The target is the MazE/toxin transcriptional modulator MazF from Cyanobacterium aponinum.

Target sequence: MSDFDVFPRQGEIYLCRASKQSGDTKKRPVVVVSLDVRNQYSSTVLVVPFSSFIEGIENNPCRVLVKKGEGGLMVDSVAMADLITNIKKNYLESSVYGVISQSYLTKIQRAISLSMGVFL

Starting minibinder: NIKRFAKREGGILVRIKVEKKDGETNVQLETKKNVIAILFDRLLTEEEIKKVVEELIKLIVKKDLEQ

Folding the sequences together gives this model.
Amino acid sequence: MSDFDVFPRQGEIYLCRASKQSGDTKKRPVVVVSLDVRNQYSSTVLVVPFSSFIEGIENNPCRVLVKKGEGGLMVDSVAMADLITNIKKNYLESSVYGVISQSYLTKIQRAISLSMGVFL
Amino acid sequence: NIKRFAKREGGILVRIKVEKKDGETNVQLETKKNVIAILFDRLLTEEEIKKVVEELIKLIVKKDLEQ
């Protein structure tokens, strides 16, 4: 198995470090949203971070509530689609944390589009 | 370094552009209906480009047929 056969796949959740430079050791769950072929051959992936702070979610259509248990998440969590971020793959833990359903992935994709002013 | 070529897949003409510049590789596919472009942050080998193009052809042809 070559190094390019093992890569993050769209819809997978990983724990990742917020920043290696700051010394911050807290890990946050993120969902990979970029295409598998990009994830395979680039040093980076596009991710959407989760937060456990769900206050005010009804007023932000760019935030998607993901219920506890989905993708292995231990608490109700908010996918913050407006904070989509490009990160190096080595910021992700080597083991996949979980996989969200296609239904939630679709909701997150729509929220990403909305954050850019595209209504799908 | 820019390479342009075309392939026909499933009755659909796919035009392909591969550009290597500044340590990056840009792969663009275009049909009459759709465009897919991905920027890779490294220089891909010819073997890697071949695999990327094969996967992207599947995606763009599927999208064309859905329309």

Nothing here comes from a binding experiment: the structures and the effects of the substitutions are all computed predictions.

Predicted affinity for the A37N mutant stays about the same. Binder position 37 is on the fourth strand, and neither alanine nor asparagine makes a steady contact with the target from there. The added amide apparently has no partner to work with, so the starting design remains the baseline.

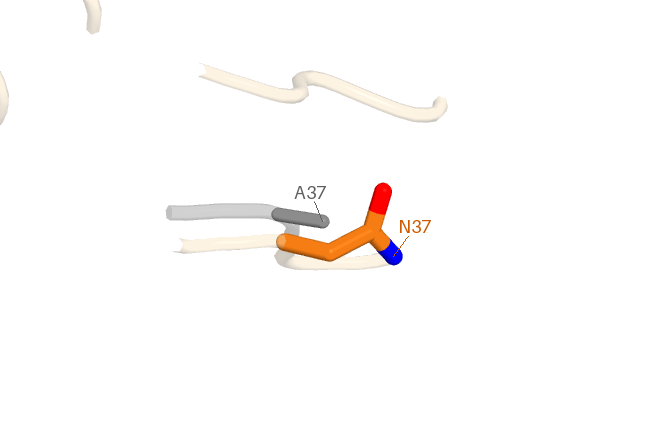
A37N, with the old side chain in gray and the new one in orange; target residues are blue in these close-ups, but none is near enough to appear here. The close-ups each come from a single predicted structure, whose polar contacts are dashed; some don't hold up in repeat predictions, and the text doesn't count them.

Grafting F40M onto the baseline leaves its modelled grip on the target essentially unchanged. Phe40, on the same strand, rests against the target's Tyr41. Methionine keeps that contact and also reaches the target's Arg38 and Ser42, while the binder's Asp41 picks up a hydrogen bond to Ser42. A flexible hydrophobic chain seems able to stand in for the ring, but touching more residues brings no clear benefit. Phe40 stays.

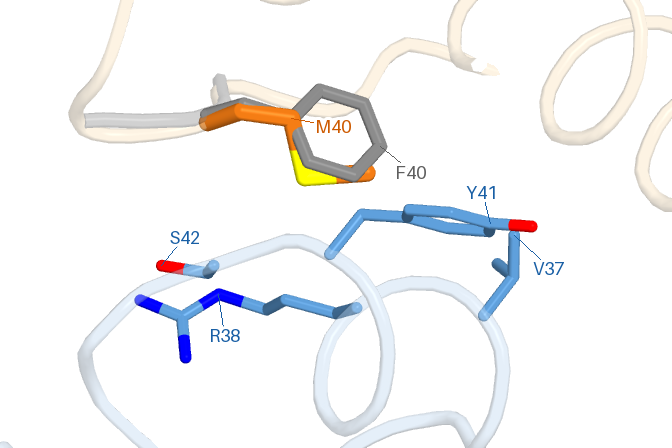
F40M beside the target's Val37, Arg38, Tyr41 and Ser42.

Once L44A+K51V is introduced, the design becomes a weaker binder in the prediction. Leu44, in the loop after the fourth strand, and Lys51, on the first helix, each only graze the target's Tyr41. With both shortened, the binder can no longer be placed reliably on the target. These peripheral side chains may help enclose the tyrosine or support the binder's own shape, but I can't tell which substitution does the damage. The pair is dropped.

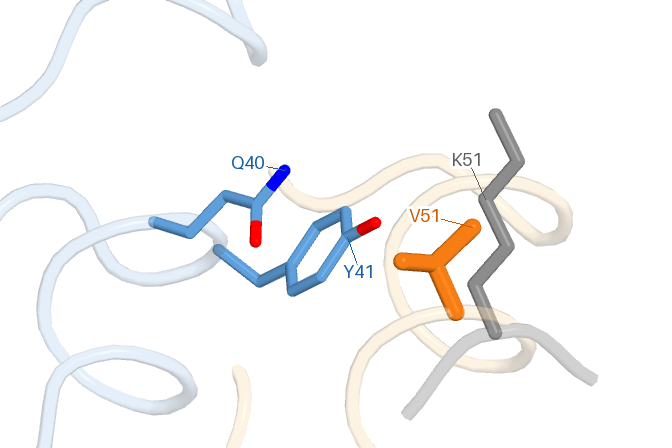
K51V near the target's Gln40 and Tyr41, with the mutant laid onto the earlier design's pose.

The D41Y mutant looks like a worse binder than the baseline, as modelled. The binder's Asp41 sits in the loop just past the fourth strand, where it lies against the target's Ser43 and hydrogen bonds to both its side chain and its backbone. The tyrosine version has no dependable binding mode. A short carboxylate suits a serine hydroxyl and its neighboring backbone, and a long aromatic side chain probably cannot reproduce that geometry. Asp41 is retained.

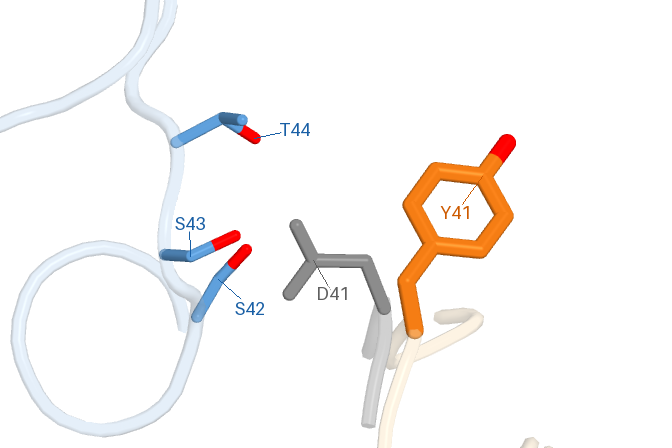
D41Y with the target's Ser42, Ser43 and Thr44.

Computed affinity for the L56W mutant goes down. Leu56, on the first helix, makes a simple hydrophobic contact with the target's Val37, whereas with tryptophan the model cannot settle on an arrangement for the complex. Tryptophan is hydrophobic too, so the likelier problem is its size and rigidity, either against the target or within the binder. The baseline keeps its leucine.

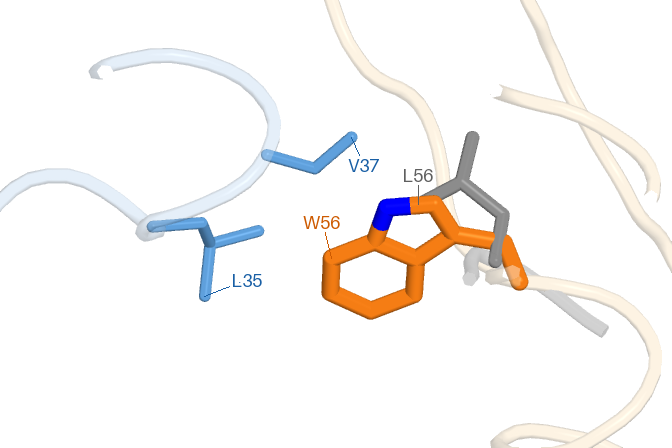
L56W next to the target's Leu35 and Val37.

Putting E48K+E55K into the baseline is predicted to loosen its grip. Both glutamates are on the first helix, Glu48 against the target's Tyr41 and Glu55 against its Val37, and the double lysine mutant has no convincing docked structure. Neither glutamate shows a salt bridge to the target, so a broken ion pair across the interface is not the obvious explanation. The large shift toward positive charge could be unfavorable near the target's Arg38, but that is a guess, and the substitutions can't be separated. Neither is kept.

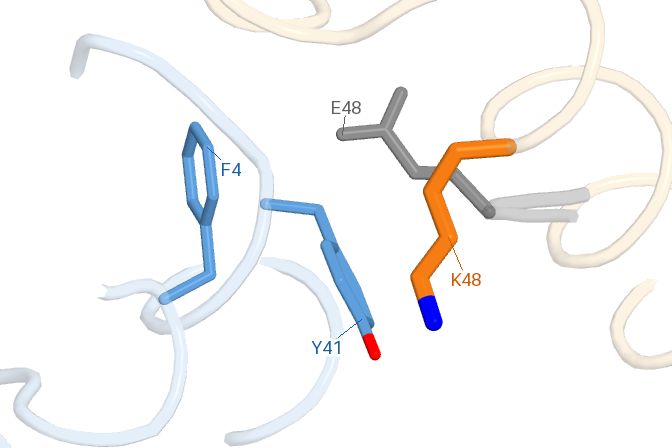
E48K with the target's Phe4 and Tyr41.

With D41F in place, the design is expected to bind more weakly. Phenylalanine has no side-chain group to take over the aspartate's hydrogen bonds to the target's Ser43, and the placement of the binder becomes uncertain, as it does with tyrosine. Aromatic rings with and without a hydroxyl give the same result, which suggests that this polar spot needs something they cannot supply. Asp41 stays again.

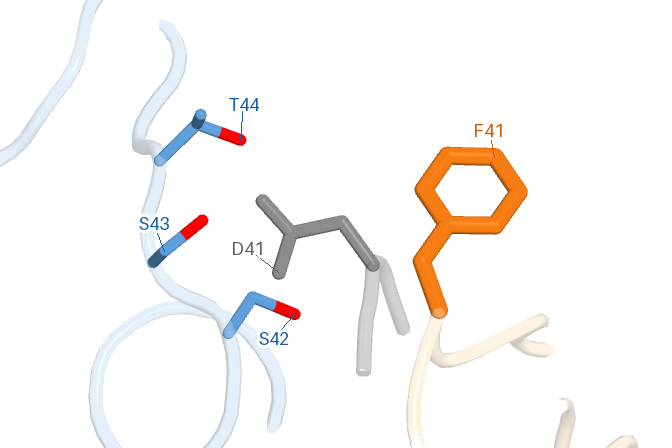
D41F alongside the target's Ser42, Ser43 and Thr44.

The V52I mutant comes out as neither a better nor a worse predicted binder than the baseline. Val52, on the first helix, touches the target's Val37 and Tyr41, and isoleucine does the same. Nearby, the binder's Glu55 loses its contact with Val37. There seems to be room for a slightly larger branched side chain but no reward for it, so valine remains.

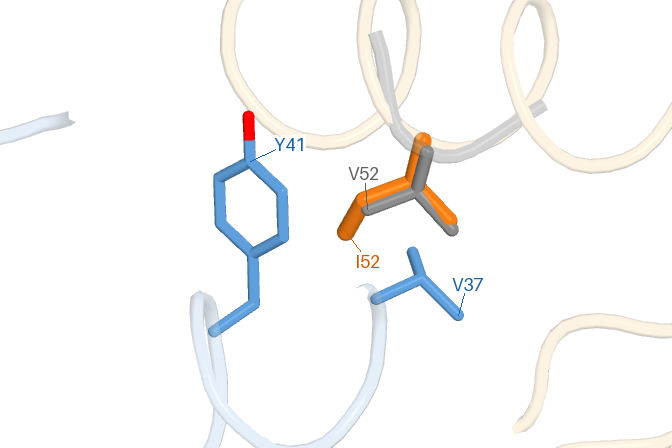
V52I with the target's Val37 and Tyr41.

Predicted affinity for the I38V mutant goes up. Binder residue 38, on the fourth strand, leans on the target's Arg38 both before and after, so its own contacts don't explain the gain. Valine keeps the β-branching that suits a strand while being one carbon smaller, which may let the neighboring side chains sit more comfortably against the target's helix. This mutant becomes the baseline.

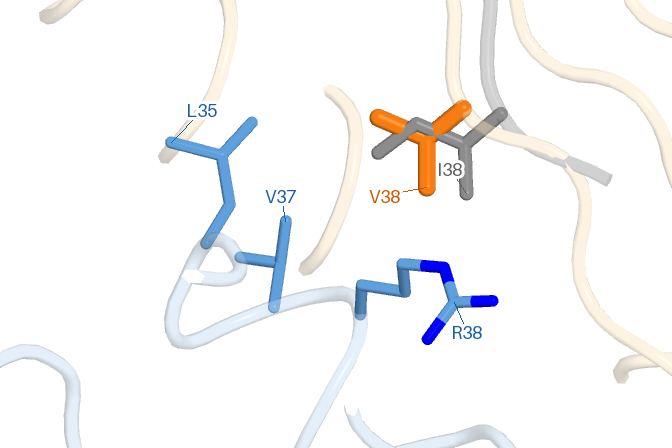
I38V near the target's Leu35, Val37 and Arg38.

Grafting R42F onto the new baseline greatly loosens its computed grip. From the binder's loop, Arg42 lies against the target's Phe4 and hydrogen bonds to the backbone of the target's Tyr41. With phenylalanine, no trustworthy complex emerges. Pairing one ring with another might sound attractive, but arginine offers both a surface for an aromatic neighbor and hydrogen bond donors at its tip. Phenylalanine lacks those donors and the same reach, which plausibly accounts for the loss. Arg42 is kept.

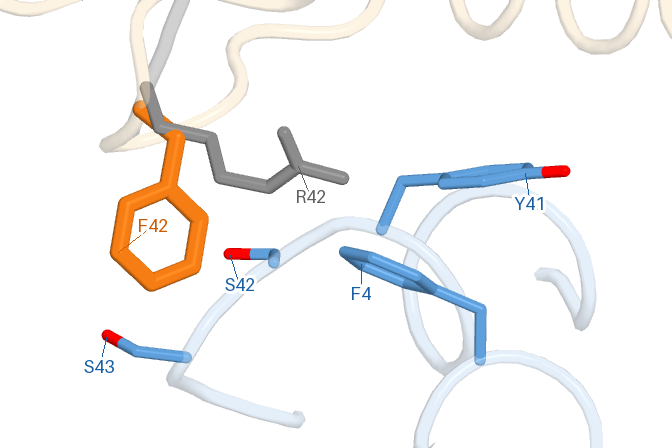
R42F among the target's Phe4, Tyr41, Ser42 and Ser43.

Once R42G+E48V is introduced, the model points to a weaker binder. Gly42 makes no steady contact, so the arginine's packing on the target's Phe4 and its hydrogen bond to the Tyr41 backbone are gone. Val48 still touches the target's Tyr41, as the glutamate does. Losing the arginine is the likelier cause, in line with R42F, although valine is not tested alone and may contribute. The baseline is unchanged.

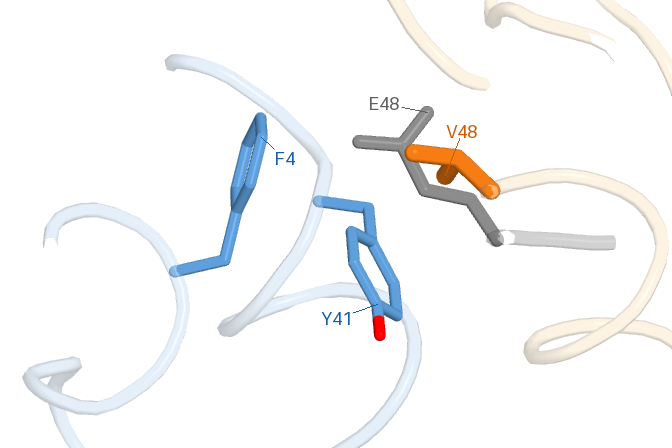
E48V beside the target's Phe4 and Tyr41.

The D41N mutant looks like a worse binder than the baseline in the prediction. In this baseline, Asp41 nestles against the target's Ser42 and Ser43, bonding to Ser42 through its own backbone and to both the side chain and backbone of Ser43. Asparagine is nearly the same size, yet it also leaves the binding mode unresolved. Bulk alone therefore can't explain the results at this position. What tyrosine, phenylalanine and asparagine all lack is a carboxylate, with its negative charge and paired acceptor oxygens, and that is probably what the site needs. The aspartate stays.

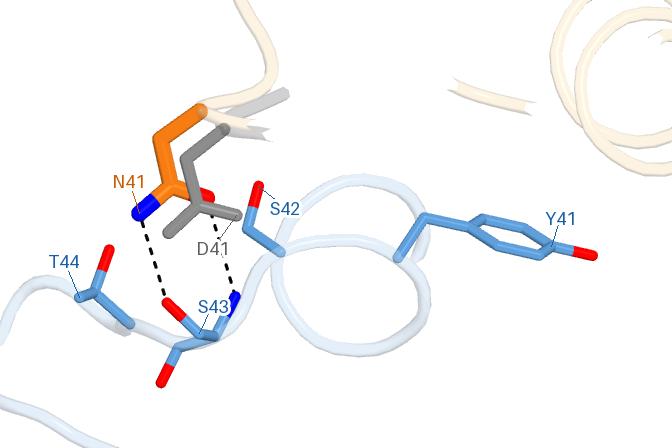
D41N with the target's Tyr41, Ser42, Ser43 and Thr44.

Modelled affinity for the F40E+V52M mutant drops sharply. Phe40 on the strand and Val52 on the helix both press against the target's Tyr41, and after the change the binder has no well-defined place on the target. I suspect the glutamate, since it puts a charge into a hydrophobic contact where methionine is tolerated. Still, Met52 is longer than valine or isoleucine and could crowd the site as well. Both substitutions are discarded.

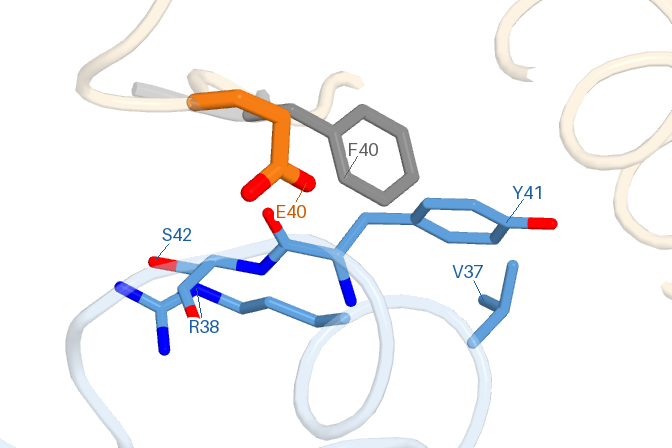
F40E near the target's Val37, Arg38, Tyr41 and Ser42.

Adding E48M to the baseline improves its predicted grip on the target. Glu48 touches only the target's Tyr41, while methionine keeps that contact and extends to the target's Phe4. A long, flexible, uncharged side chain is a good match for a pair of aromatic rings, and it likely avoids the cost of partly burying a carboxylate. The baseline now carries I38V+E48M.

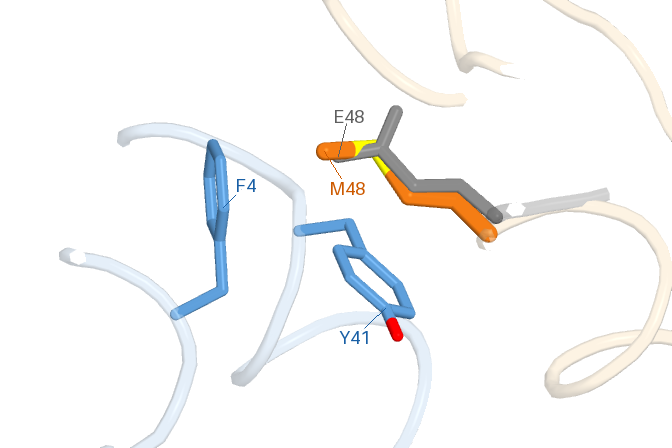
E48M with the target's Phe4 and Tyr41.

With E9Y+K51H added, the design is predicted to be a tighter binder. Position 9, on the binder's first strand, has no steady contact with the target as either glutamate or tyrosine. At position 51, the lysine's glancing contact with the target's Tyr41 gives way to a hydrogen bond from histidine, whose ring can donate or accept one. That is the more visible explanation, but an indirect effect of Tyr9 can't be excluded. Both substitutions go into the baseline.

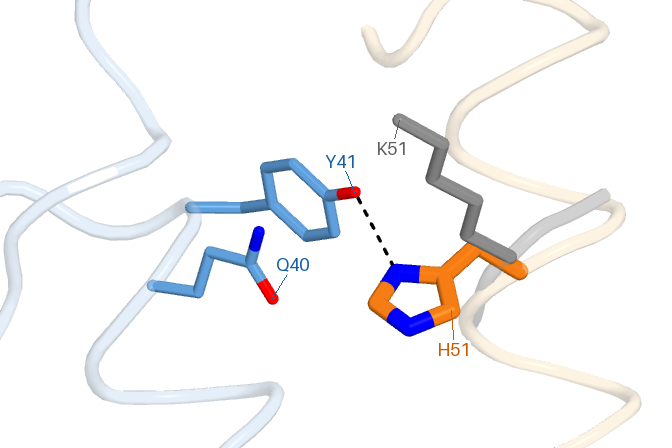
K51H next to the target's Gln40 and Tyr41.

The V38I+M48E mutant, which restores the starting residues at these positions, looks like a much worse predicted binder than the baseline. Ile38 still meets the target's Arg38, and Glu48 still meets its Tyr41, but position 48 no longer reaches Phe4. The binder's Phe40 also loses touch with the target's Val37 and Arg38, a hint that these positions influence how the strand seats. The result agrees with the separate gains from I38V and E48M, without showing how the loss divides between them. Val38 and Met48 stay.

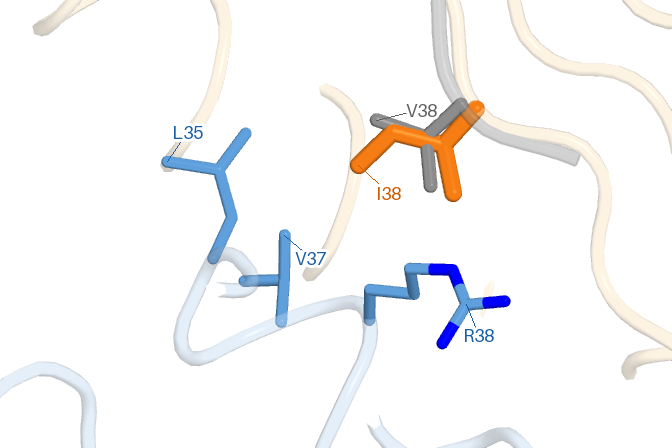
V38I with the target's Leu35, Val37 and Arg38.

The best design overall is E9Y+I38V+E48M+K51H. It has a confidently modelled interface and is predicted to bind far better than the starting minibinder.

Final sequence: NIKRFAKRYGGILVRIKVEKKDGETNVQLETKKNVIAVLFDRLLTEEMIKHVVEELIKLIVKKDLEQ

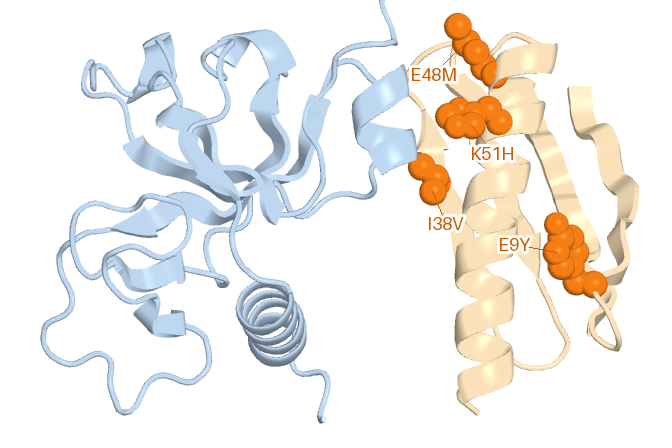
The whole final complex, with the target in pale blue, the binder in pale orange and the side chains that differ from the start as orange spheres.

The predictions favor a binder that surrounds the target's Tyr41 with mostly hydrophobic side chains. Here those are Phe40, Leu44, Met48 and Val52, with His51 adding a hydrogen bond. Position 48 does best with a long nonpolar side chain that also reaches the target's Phe4. Methionine is an acceptable alternative at 40, as is isoleucine at 52. Along the rest of the site, the binder's Val38 suits the target's Arg38 better than isoleucine does, Phe40 and Glu55 cover the target's Val37, and Leu59 meets its Leu35.

The binder's loop has more specific preferences: aspartate at 41 for the target's Ser42 and Ser43, and arginine at 42 for the target's Phe4 and Tyr41 backbone. The predictions argue against aromatics or even asparagine at 41, against giving up Arg42, and against tryptophan at 56. They also disfavor L44A+K51V, E48K+E55K and F40E+V52M, though only as pairs.